User: How does this antibody Fv sit on its target, the Hydrogenibacillus sporulation protein YqfC?

Target: MRRLRRWFEAGVRVAELPPDVVLDVPRVTAIGTVHLYLENHRGLEAFSATEIRFRTATGRLAVRGEELVLRALDPSEALVEGRIRSVDWDRSE

Starting design: VH: EVQLQQSGPELVKPGASVKISCKTSGYTFTDYYMYWVKQSLGKSLEWIGGNYPGIDFTTYKQFFKGKATLTVDKSSSTAYMELRSLTSEDSAVYYCARSGLSIKYAMDFWGQGTSVTVSS VL: DIVMTQSQKFMSTSVGDRVSVTCKSSQNVNNYLAWYQQKPGQSPKALIYSASNRFSGVPDHFTGSGSGTDFTLTISNVQSADLAEYFCQQSGISPETFGGGTKLEIK

Co-folded model of the target and the binder:
């Protein structure tokens, strides 16, 4: 099922949107400074010890820090581990 | 002193299940991953998956989803792996090993291994 | 999944020689590379973490090098106790994966 955020941006009545369309945005859950869970990503773009970058519906999301690894990587979910300093949202090109 | 003590050898029939334990001591159980690794006779090591008890996280290599169930008991600092629907291809030595950020994601301590033999 | 390739399955050497065990990853794993030694009938023993750092108690004639996709474990001044199988393993991107192993024989 697909989430279509453009309905909110166009001012259309929200009551007619399927629930899963409203939630097609990336969701980040930080557990302390060591673990970061990412939902609704659209793929891994870059991987290094200091930066892990994902494509999302709203642009790029970069996790930055030191000693970063991917403890889980599924088509739309990921768990980043390491010494996390920041999460940066680079909205659409 | 860090110790990972695994349960003893298992001789089981095809189709049965087995549950292997890995009891830990000498460190804070919730601060590290506990991984499981399969080694068939004369073959390489294969990562099965693991638990991170500190955040109740469990992960599996895709092939082992449905074959293995990985759990922990924080109160006893013990990790468990259950293997179900056993076939001869599951005959192997199975290791538990700890890992984590503080040891640079390597597996620094390993259990002694548990031999599982699936007899015809 | 990241494939870890140890192209040499078997190596034969003599005491006092220098050998290099190679490991190649199918994609960049930074320095998230470990080496393990497994002697016959024993559990794996960690030798090297982060591509080049020895664990405590590991003899200094074991040296790890490389980064990214190409890694080497060098055993200088080989000793009879070095008879073992050596595995590389990446931990940068799940699932974690091992190389196929390299058996070192001493002649």
């Amino acid at each position: 099922m697909r989430r279509l955020r453009r309905w909110f941006e166009a001012g259309v009545r929200v009551a007619e949107l399927p629930p899963d369309v409203v939630l097609d945005v990336p969701r980040v859950t930080a557990i302390g400074t060591v673990h970061l869970y990412l939902e609704n990503h659209r793929g891994l773009e870059a991987f290094s010890a200091t930066e892990i970058r994902f494509r999302t519906a709203t642009g790029r999301l970069a996790v930055r820090g030191e000693e970063l690894v991917l403890r889980a990587l599924d088509p739309s979910e990921a768990l980043v581990e390491g010494r996390i300093r920041s999460v940066d949202w680079d909205r659409s090109e | 002193e860090v110790q990972l003590q695994q349960s003893g050898p298992e001789l089981v029939k095809p189709g049965a299940s087995v549950k292997i334990s890995c009891k830990t001591s000498g460190y804070t159980f919730t601060d590290y991953y506990m991984y499981w690794v399969k080694q068939s006779l004369g073959k390489s090591l294969e990562w099965i998956g693991g638990n991170y008890p500190g955040i109740d996280f469990t992960t599996y290599k895709q092939f082992f989803k449905g074959k293995a169930t990985l759990t922990v008991d924080k109160s006893s600092s013990t990790a468990y792996m259950e293997l179900r629907s056993l076939t001869s291809e599951d005959s192997a030595v199975y290791y538990c090993a700890r890992s984590g950020l503080s040891i640079k994601y390597a597996m620094d301590f390993w259990g002694q291994g548990t031999s599982v033999t699936v007899s015809s | 999944d990241i494939v870890m390739t140890q192209s040499q399955k078997f190596m034969s050497t003599s005491v006092g020689d220098r050998v290099s065990v190679t490991c190649k990853s199918s994609q960049n794993v930074n320095n998230y590379l470990a080496w393990y030694q497994q002697k016959p009938g024993q559990s794996p023993k960690a030798l090297i973490y982060s591509a080049s750092n020895r664990f405590s108690g590991v003899p200094d004639h074991f040296t790890g090098s490389g980064s990214g996709t190409d890694f080497t474990l060098t055993i200088s001044n080989v000793q009879s106790a070095d008879l073992a199988e050596y595995f590389c393993q990446q931990s940068g991107i799940s699932p974690e994966t091992f190389g196929g192993g390299t058996k070192l024989e001493i002649k």

Reply: All structures and binding effects described here are computed, not measured. Numbering is sequential along each chain.

The light-chain CDR3 makes backbone hydrogen bonds with target Leu70, while light-chain Tyr32 covers target Phe47, Ala49 and Glu67 through Val69. Target Arg71 meets both chains, including heavy-chain Tyr33 and Tyr35 and light-chain Glu96. The heavy-chain CDR2 rests against target Ile31, His35, Ala72 and Leu79.

Each candidate is compared with the parent, the best design so far.

User: In brief, what is the predicted binding consequence of light-chain Ser94 to Tyr?

Reply: A large decline. Serine hydrogen-bonds to the target backbone at Leu70 and Arg71, whereas the tyrosine candidate has no reliable pose. The ring may be too bulky so near that strand.

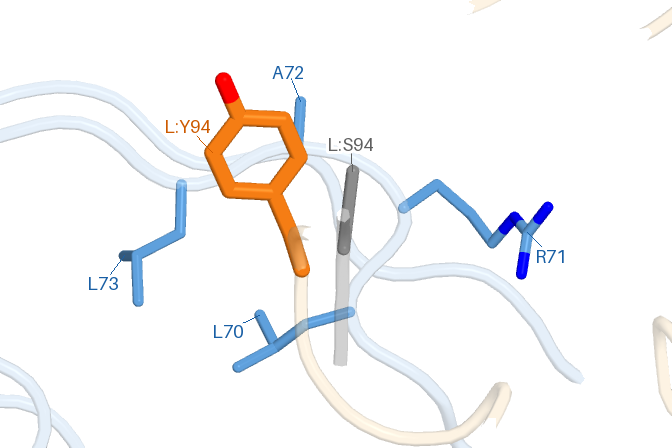
Light-chain Ser94 to Tyr beside target Leu70 and Arg71, with the old side chain gray, the new one orange and target residues blue. The close-ups each come from a single predicted structure, whose polar contacts are dashed; some don't hold up in repeat predictions, and the text doesn't count them.

User: Is light-chain Tyr32 to Trp expected to favour binding?

Reply: No, it is predicted to be strongly unfavourable. Tyrosine combines broad packing with a hydrogen bond to the backbone of target Leu68. With tryptophan the binder cannot be placed confidently, suggesting that the larger ring fits poorly.

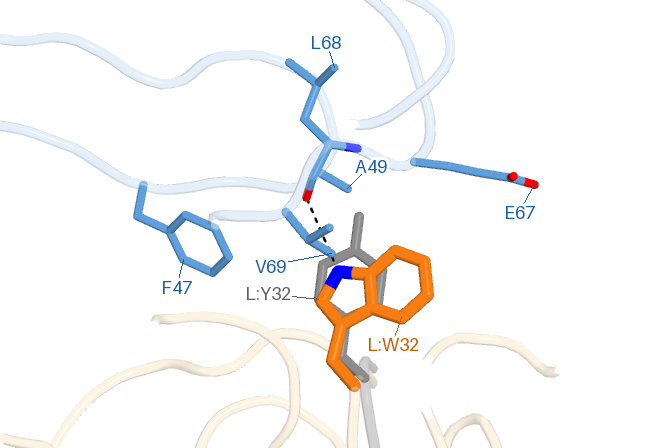
Light-chain Tyr32 to Trp, with target Phe47, Leu68 and Val69.

User: Is combining heavy-chain Tyr52 to Phe, heavy-chain Phe57 to Asn and light-chain Ser94 to Leu a gain, a loss or neutral?

Reply: A large predicted loss. In the parent, heavy-chain Tyr52 touches target His35, heavy-chain Phe57 covers target Ala72 and Leu79, and light-chain Ser94 bonds to the target backbone. No dependable pose emerges for the candidate, and no single substitution can be blamed.

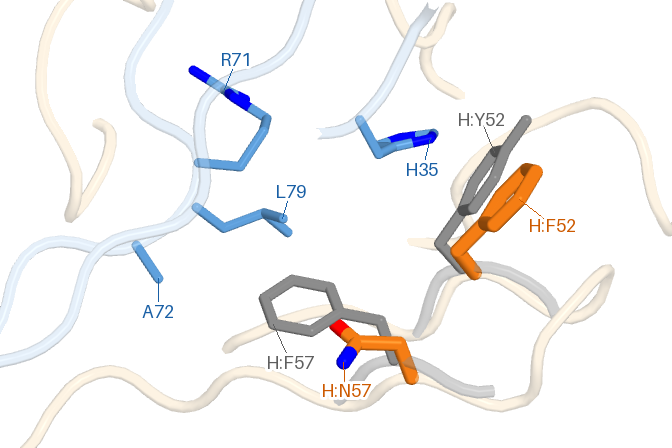
Heavy-chain Phe57 to Asn and Tyr52 to Phe, laid onto the parent's pose near target His35, Ala72 and Leu79.

User: What does light-chain Gly92 to Ala do to binding?

Reply: It brings a predicted improvement and is carried forward. The backbone hydrogen bond with target Leu70 remains, and the residue now touches target Phe47. A methyl group probably adds nonpolar contact without disturbing the backbone pairing.

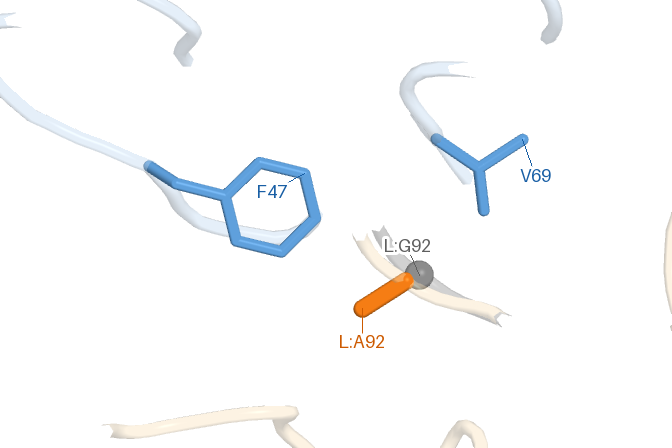
Light-chain Gly92 to Ala near target Phe47 and Val69, with the old binder laid onto the new pose.

User: Is heavy-chain Ile55 to Val a favourable change?

Reply: No, modelled binding is far worse. Isoleucine rests on target His35, while the shorter valine only grazes target Ile31. Heavy-chain Phe57 also loses contact with target Ala72, so isoleucine's reach may help seat the loop.

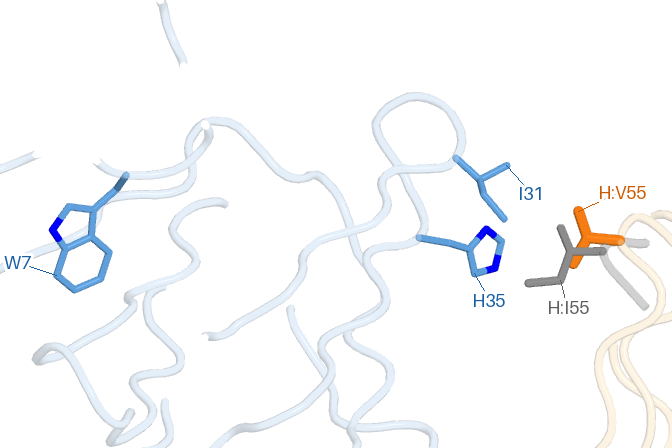
Heavy-chain Ile55 to Val, with target Trp7, Ile31 and His35.

User: Gain, loss or neutral for heavy-chain Ser99 to Asp?

Reply: A predicted gain, making this the new parent. A hydrogen bond to target Arg71 becomes a salt bridge, plausibly a better match for its positive charge. Heavy-chain Ile55 also reaches target Leu79, and the backbone of heavy-chain Ser102 bonds to target Glu81.

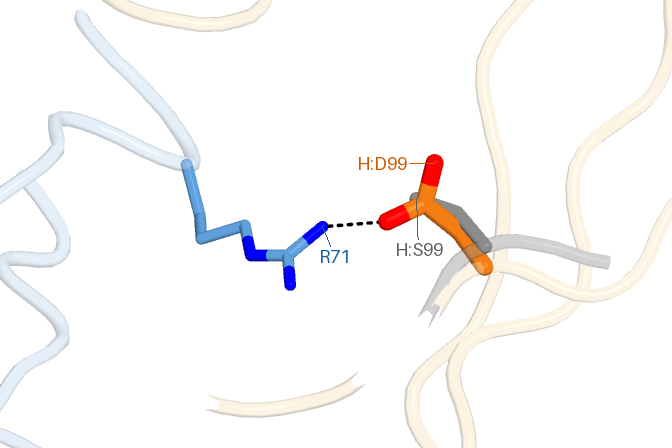
Heavy-chain Ser99 to Asp, with target Arg71.

User: How would you sum up light-chain Tyr32 to Leu?

Reply: A steep decline in predicted binding. Leucine keeps target Phe47 and Val69 but gives up Ala49, Glu67 and Leu68, including the backbone hydrogen bond. Heavy-chain Ile55 also leaves target Leu79. Hydrophobicity alone seems insufficient here.

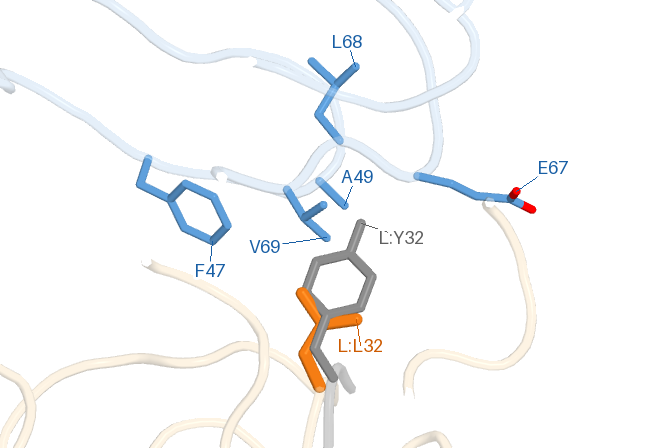
Light-chain Tyr32 to Leu, with target Phe47, Leu68 and Val69.

User: Would heavy-chain Tyr105 to His favour binding?

Reply: It is predicted to be about neutral, so the parent stays. Histidine keeps the packing against target Val69 and Arg71, and hydrogen-bonds to Arg71 instead of the Glu67 backbone. Light-chain Glu96 loses its salt bridge to target Arg71, and light-chain Tyr32 its contact with target Glu67. These changes may roughly cancel.

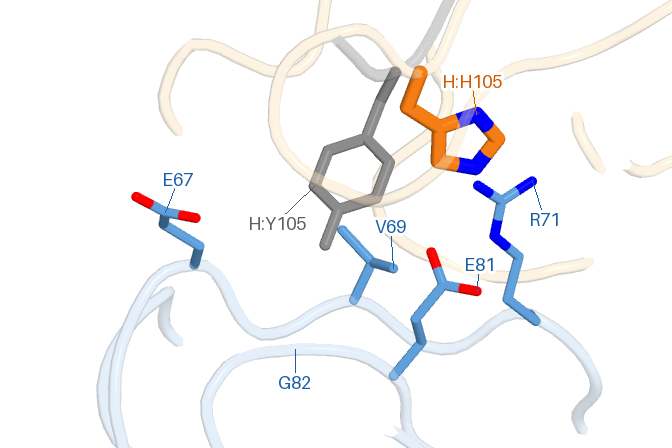
Heavy-chain Tyr105 to His, with target Glu67, Val69 and Arg71.

User: Label light-chain Ile93 to Tyr as gain, loss or neutral.

Reply: A large computed loss. Both side chains lie against target Phe47 and Leu70, but neighbouring light-chain Ser94 loses its hydrogen bond and packing with target Arg71. The bigger ring may displace the loop.

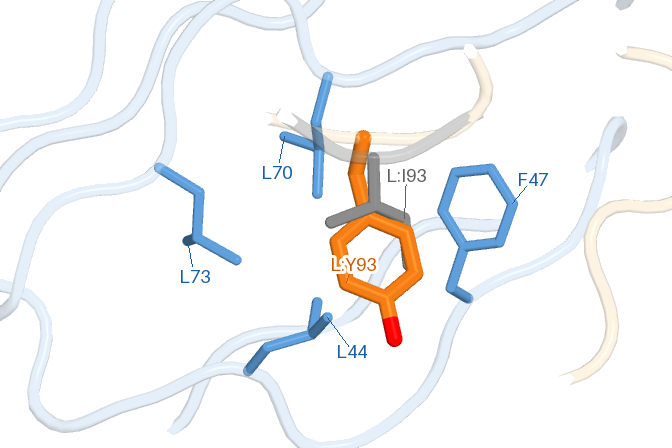
Light-chain Ile93 to Tyr, with target Leu44, Phe47, Leu70 and Leu73.

User: What is the consequence of light-chain Ile93 to Arg?

Reply: A sharp predicted decline. Isoleucine's packing against target Phe47 and Leu70 gives way to an uncertain pose. A charged group probably suits this nonpolar patch poorly.

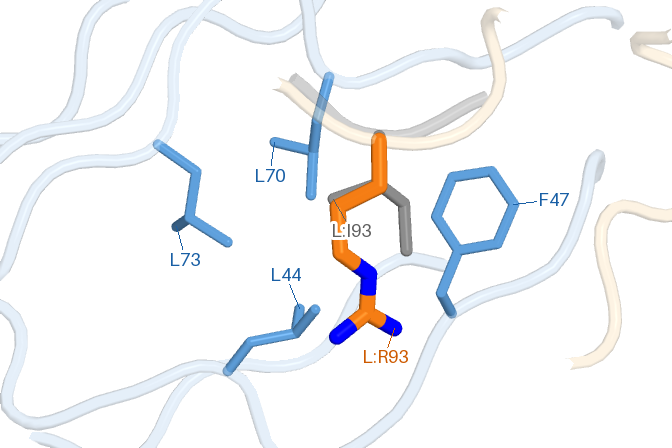
Light-chain Ile93 to Arg, laid onto the parent's pose near target Phe47 and Leu70.

User: Is light-chain Tyr32 to Ser favourable?

Reply: No, it is predicted to be unfavourable. Tyrosine's broad contact shrinks to a brush with target Val69, although light-chain Asn30 now settles against target Ser48 and Ala49. That compensation might explain why the setback is milder than with leucine or tryptophan.

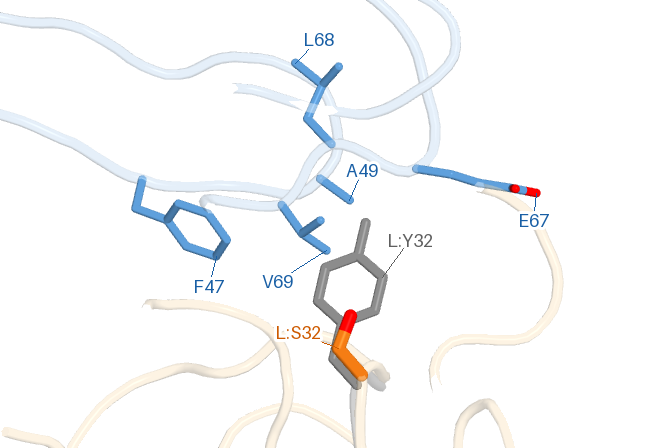
Light-chain Tyr32 to Ser, with target Phe47, Ala49 and Val69.

User: Gain, loss or neutral for heavy-chain Tyr33 to Arg, Leu101 to Val and Ser102 to Lys together?

Reply: A large predicted loss. Heavy-chain Tyr33 hydrogen-bonds to target His35 and Glu81. Arginine forms a salt bridge with that glutamate but puts positive charge beside target Arg71. Heavy-chain positions 101 and 102 lose their hold on target Glu81.

Heavy-chain Tyr52 shifts from target His35 to Arg71 and Leu79, while heavy-chain Tyr35 and Gly100 lose their hydrogen bonds to target Arg71. Charge repulsion may contribute, but the substitutions cannot be separated.

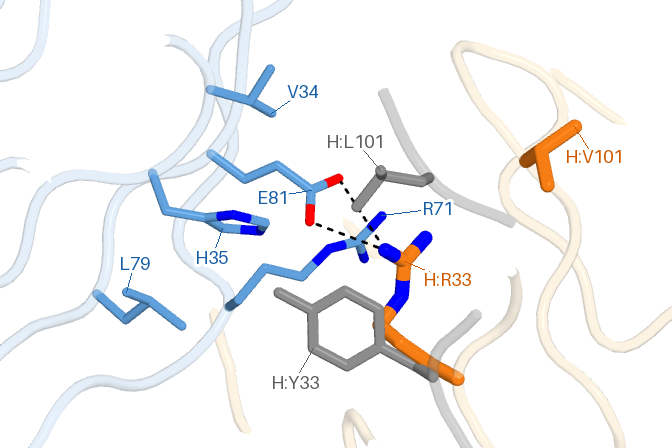
Heavy-chain Tyr33 to Arg and Leu101 to Val, with target His35, Arg71 and Glu81.

User: Briefly, what effect does heavy-chain Ser102 to Thr have on binding?

Reply: Essentially none is predicted, and the parent stays. Threonine keeps the backbone hydrogen bond to target Glu81 and adds packing against target Val34 and Glu81, apparently too little to matter.

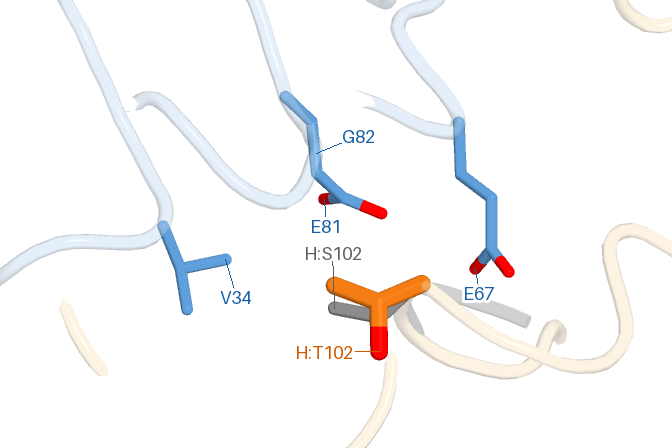
Heavy-chain Ser102 to Thr, with target Val34 and Glu81.

User: Is it favourable to combine heavy-chain Ser102 to Ile, light-chain Asn30 to Gln and light-chain Ser94 to Ala?

Reply: Yes, predicted binding improves, and all three are carried forward. Heavy-chain Ile102 keeps the backbone bond to target Glu81 and spreads across target Val34, Glu67 and Glu81 through Arg83. Where asparagine only skims target Ala49, the longer light-chain Gln30 lies against target Ser48 and Ala49 and bonds to the latter's backbone.

Light-chain Ala94 gives up serine's hydrogen bond to the target Arg71 backbone but retains its packing and the backbone pairing with target Leu70. The added contacts plausibly outweigh that lost bond, though no substitution earns the credit alone.

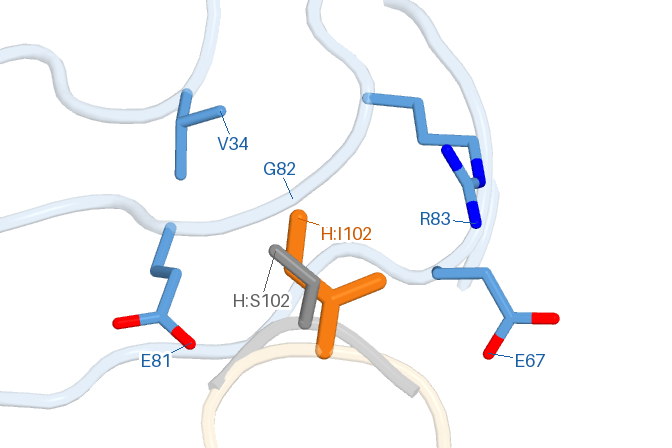
Heavy-chain Ser102 to Ile, with target Val34, Glu67, Glu81, Gly82 and Arg83.

User: Are heavy-chain Tyr35 to Gln, heavy-chain Gly100 to Trp and light-chain Asn28 to Tyr jointly a gain, a loss or neutral?

Reply: A large predicted loss. Heavy-chain Gln35 scarcely reaches target Arg71, losing tyrosine's hydrogen bond. The new rings add no packing: heavy-chain Trp100 just keeps its backbone bond to target Arg71, and light-chain Tyr28, like asparagine, only grazes target Phe47.

The heavy chain also loses contacts from Tyr33, Phe57 and Leu101 to target His35, Ala72 and Glu81 respectively, although heavy-chain Thr59 picks up target Ala72. Which substitution matters most is unresolved.

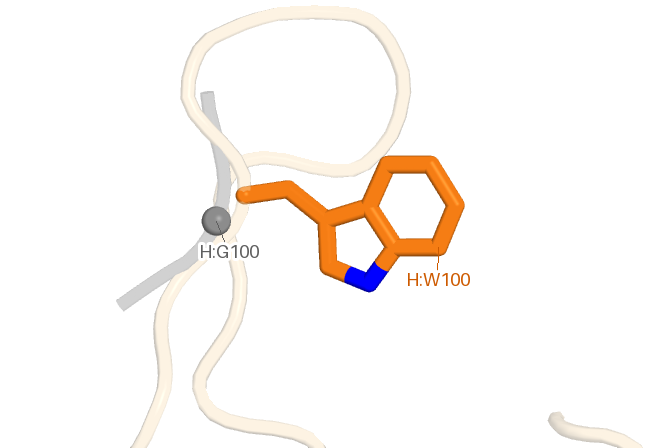
Heavy-chain Gly100 to Trp, with no target residue close enough to be drawn.

User: Which design comes out best?

Reply: The one with heavy-chain Ser99 to Asp and Ser102 to Ile, plus light-chain Asn30 to Gln, Gly92 to Ala and Ser94 to Ala. Its predicted binding is far better than the starting design's, and its interface is modelled with confidence.

Final design: VH: EVQLQQSGPELVKPGASVKISCKTSGYTFTDYYMYWVKQSLGKSLEWIGGNYPGIDFTTYKQFFKGKATLTVDKSSSTAYMELRSLTSEDSAVYYCARDGLIIKYAMDFWGQGTSVTVSS VL: DIVMTQSQKFMSTSVGDRVSVTCKSSQNVQNYLAWYQQKPGQSPKALIYSASNRFSGVPDHFTGSGSGTDFTLTISNVQSADLAEYFCQQSAIAPETFGGGTKLEIK

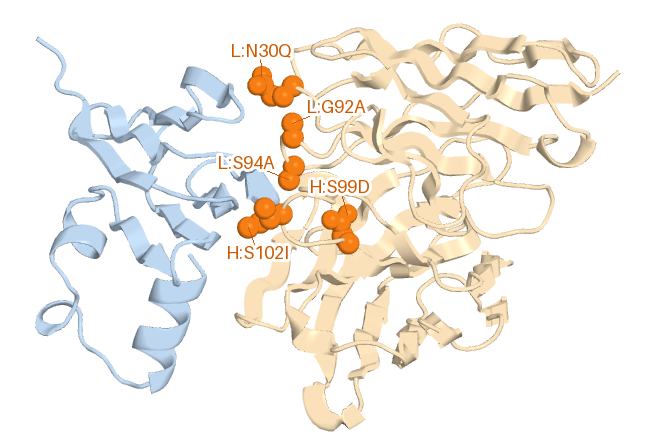
The whole final complex, with the target pale blue, the binder pale orange and side chains that differ from the start as orange spheres.

User: What does this target want from a binder?

Reply: The predictions favour meeting target Arg71 with an acidic residue at heavy-chain 99, alongside heavy-chain Tyr33 and Tyr35. Around target Phe47 and Leu70, they favour light-chain Tyr32, Ala92 and Ile93, with a small residue at light-chain 94 and the backbone pairing intact. Heavy-chain Ile55 supplies nonpolar reach towards target His35. Heavy-chain Ile102 and light-chain Gln30 extend the interface, though they are supported only in combination with light-chain Ala94.

The predictions argue against tryptophan, leucine or serine at light-chain 32, tyrosine or arginine at light-chain 93, bulk at light-chain 94, and shortening heavy-chain Ile55. More tentatively, they discourage positive charge beside target Arg71.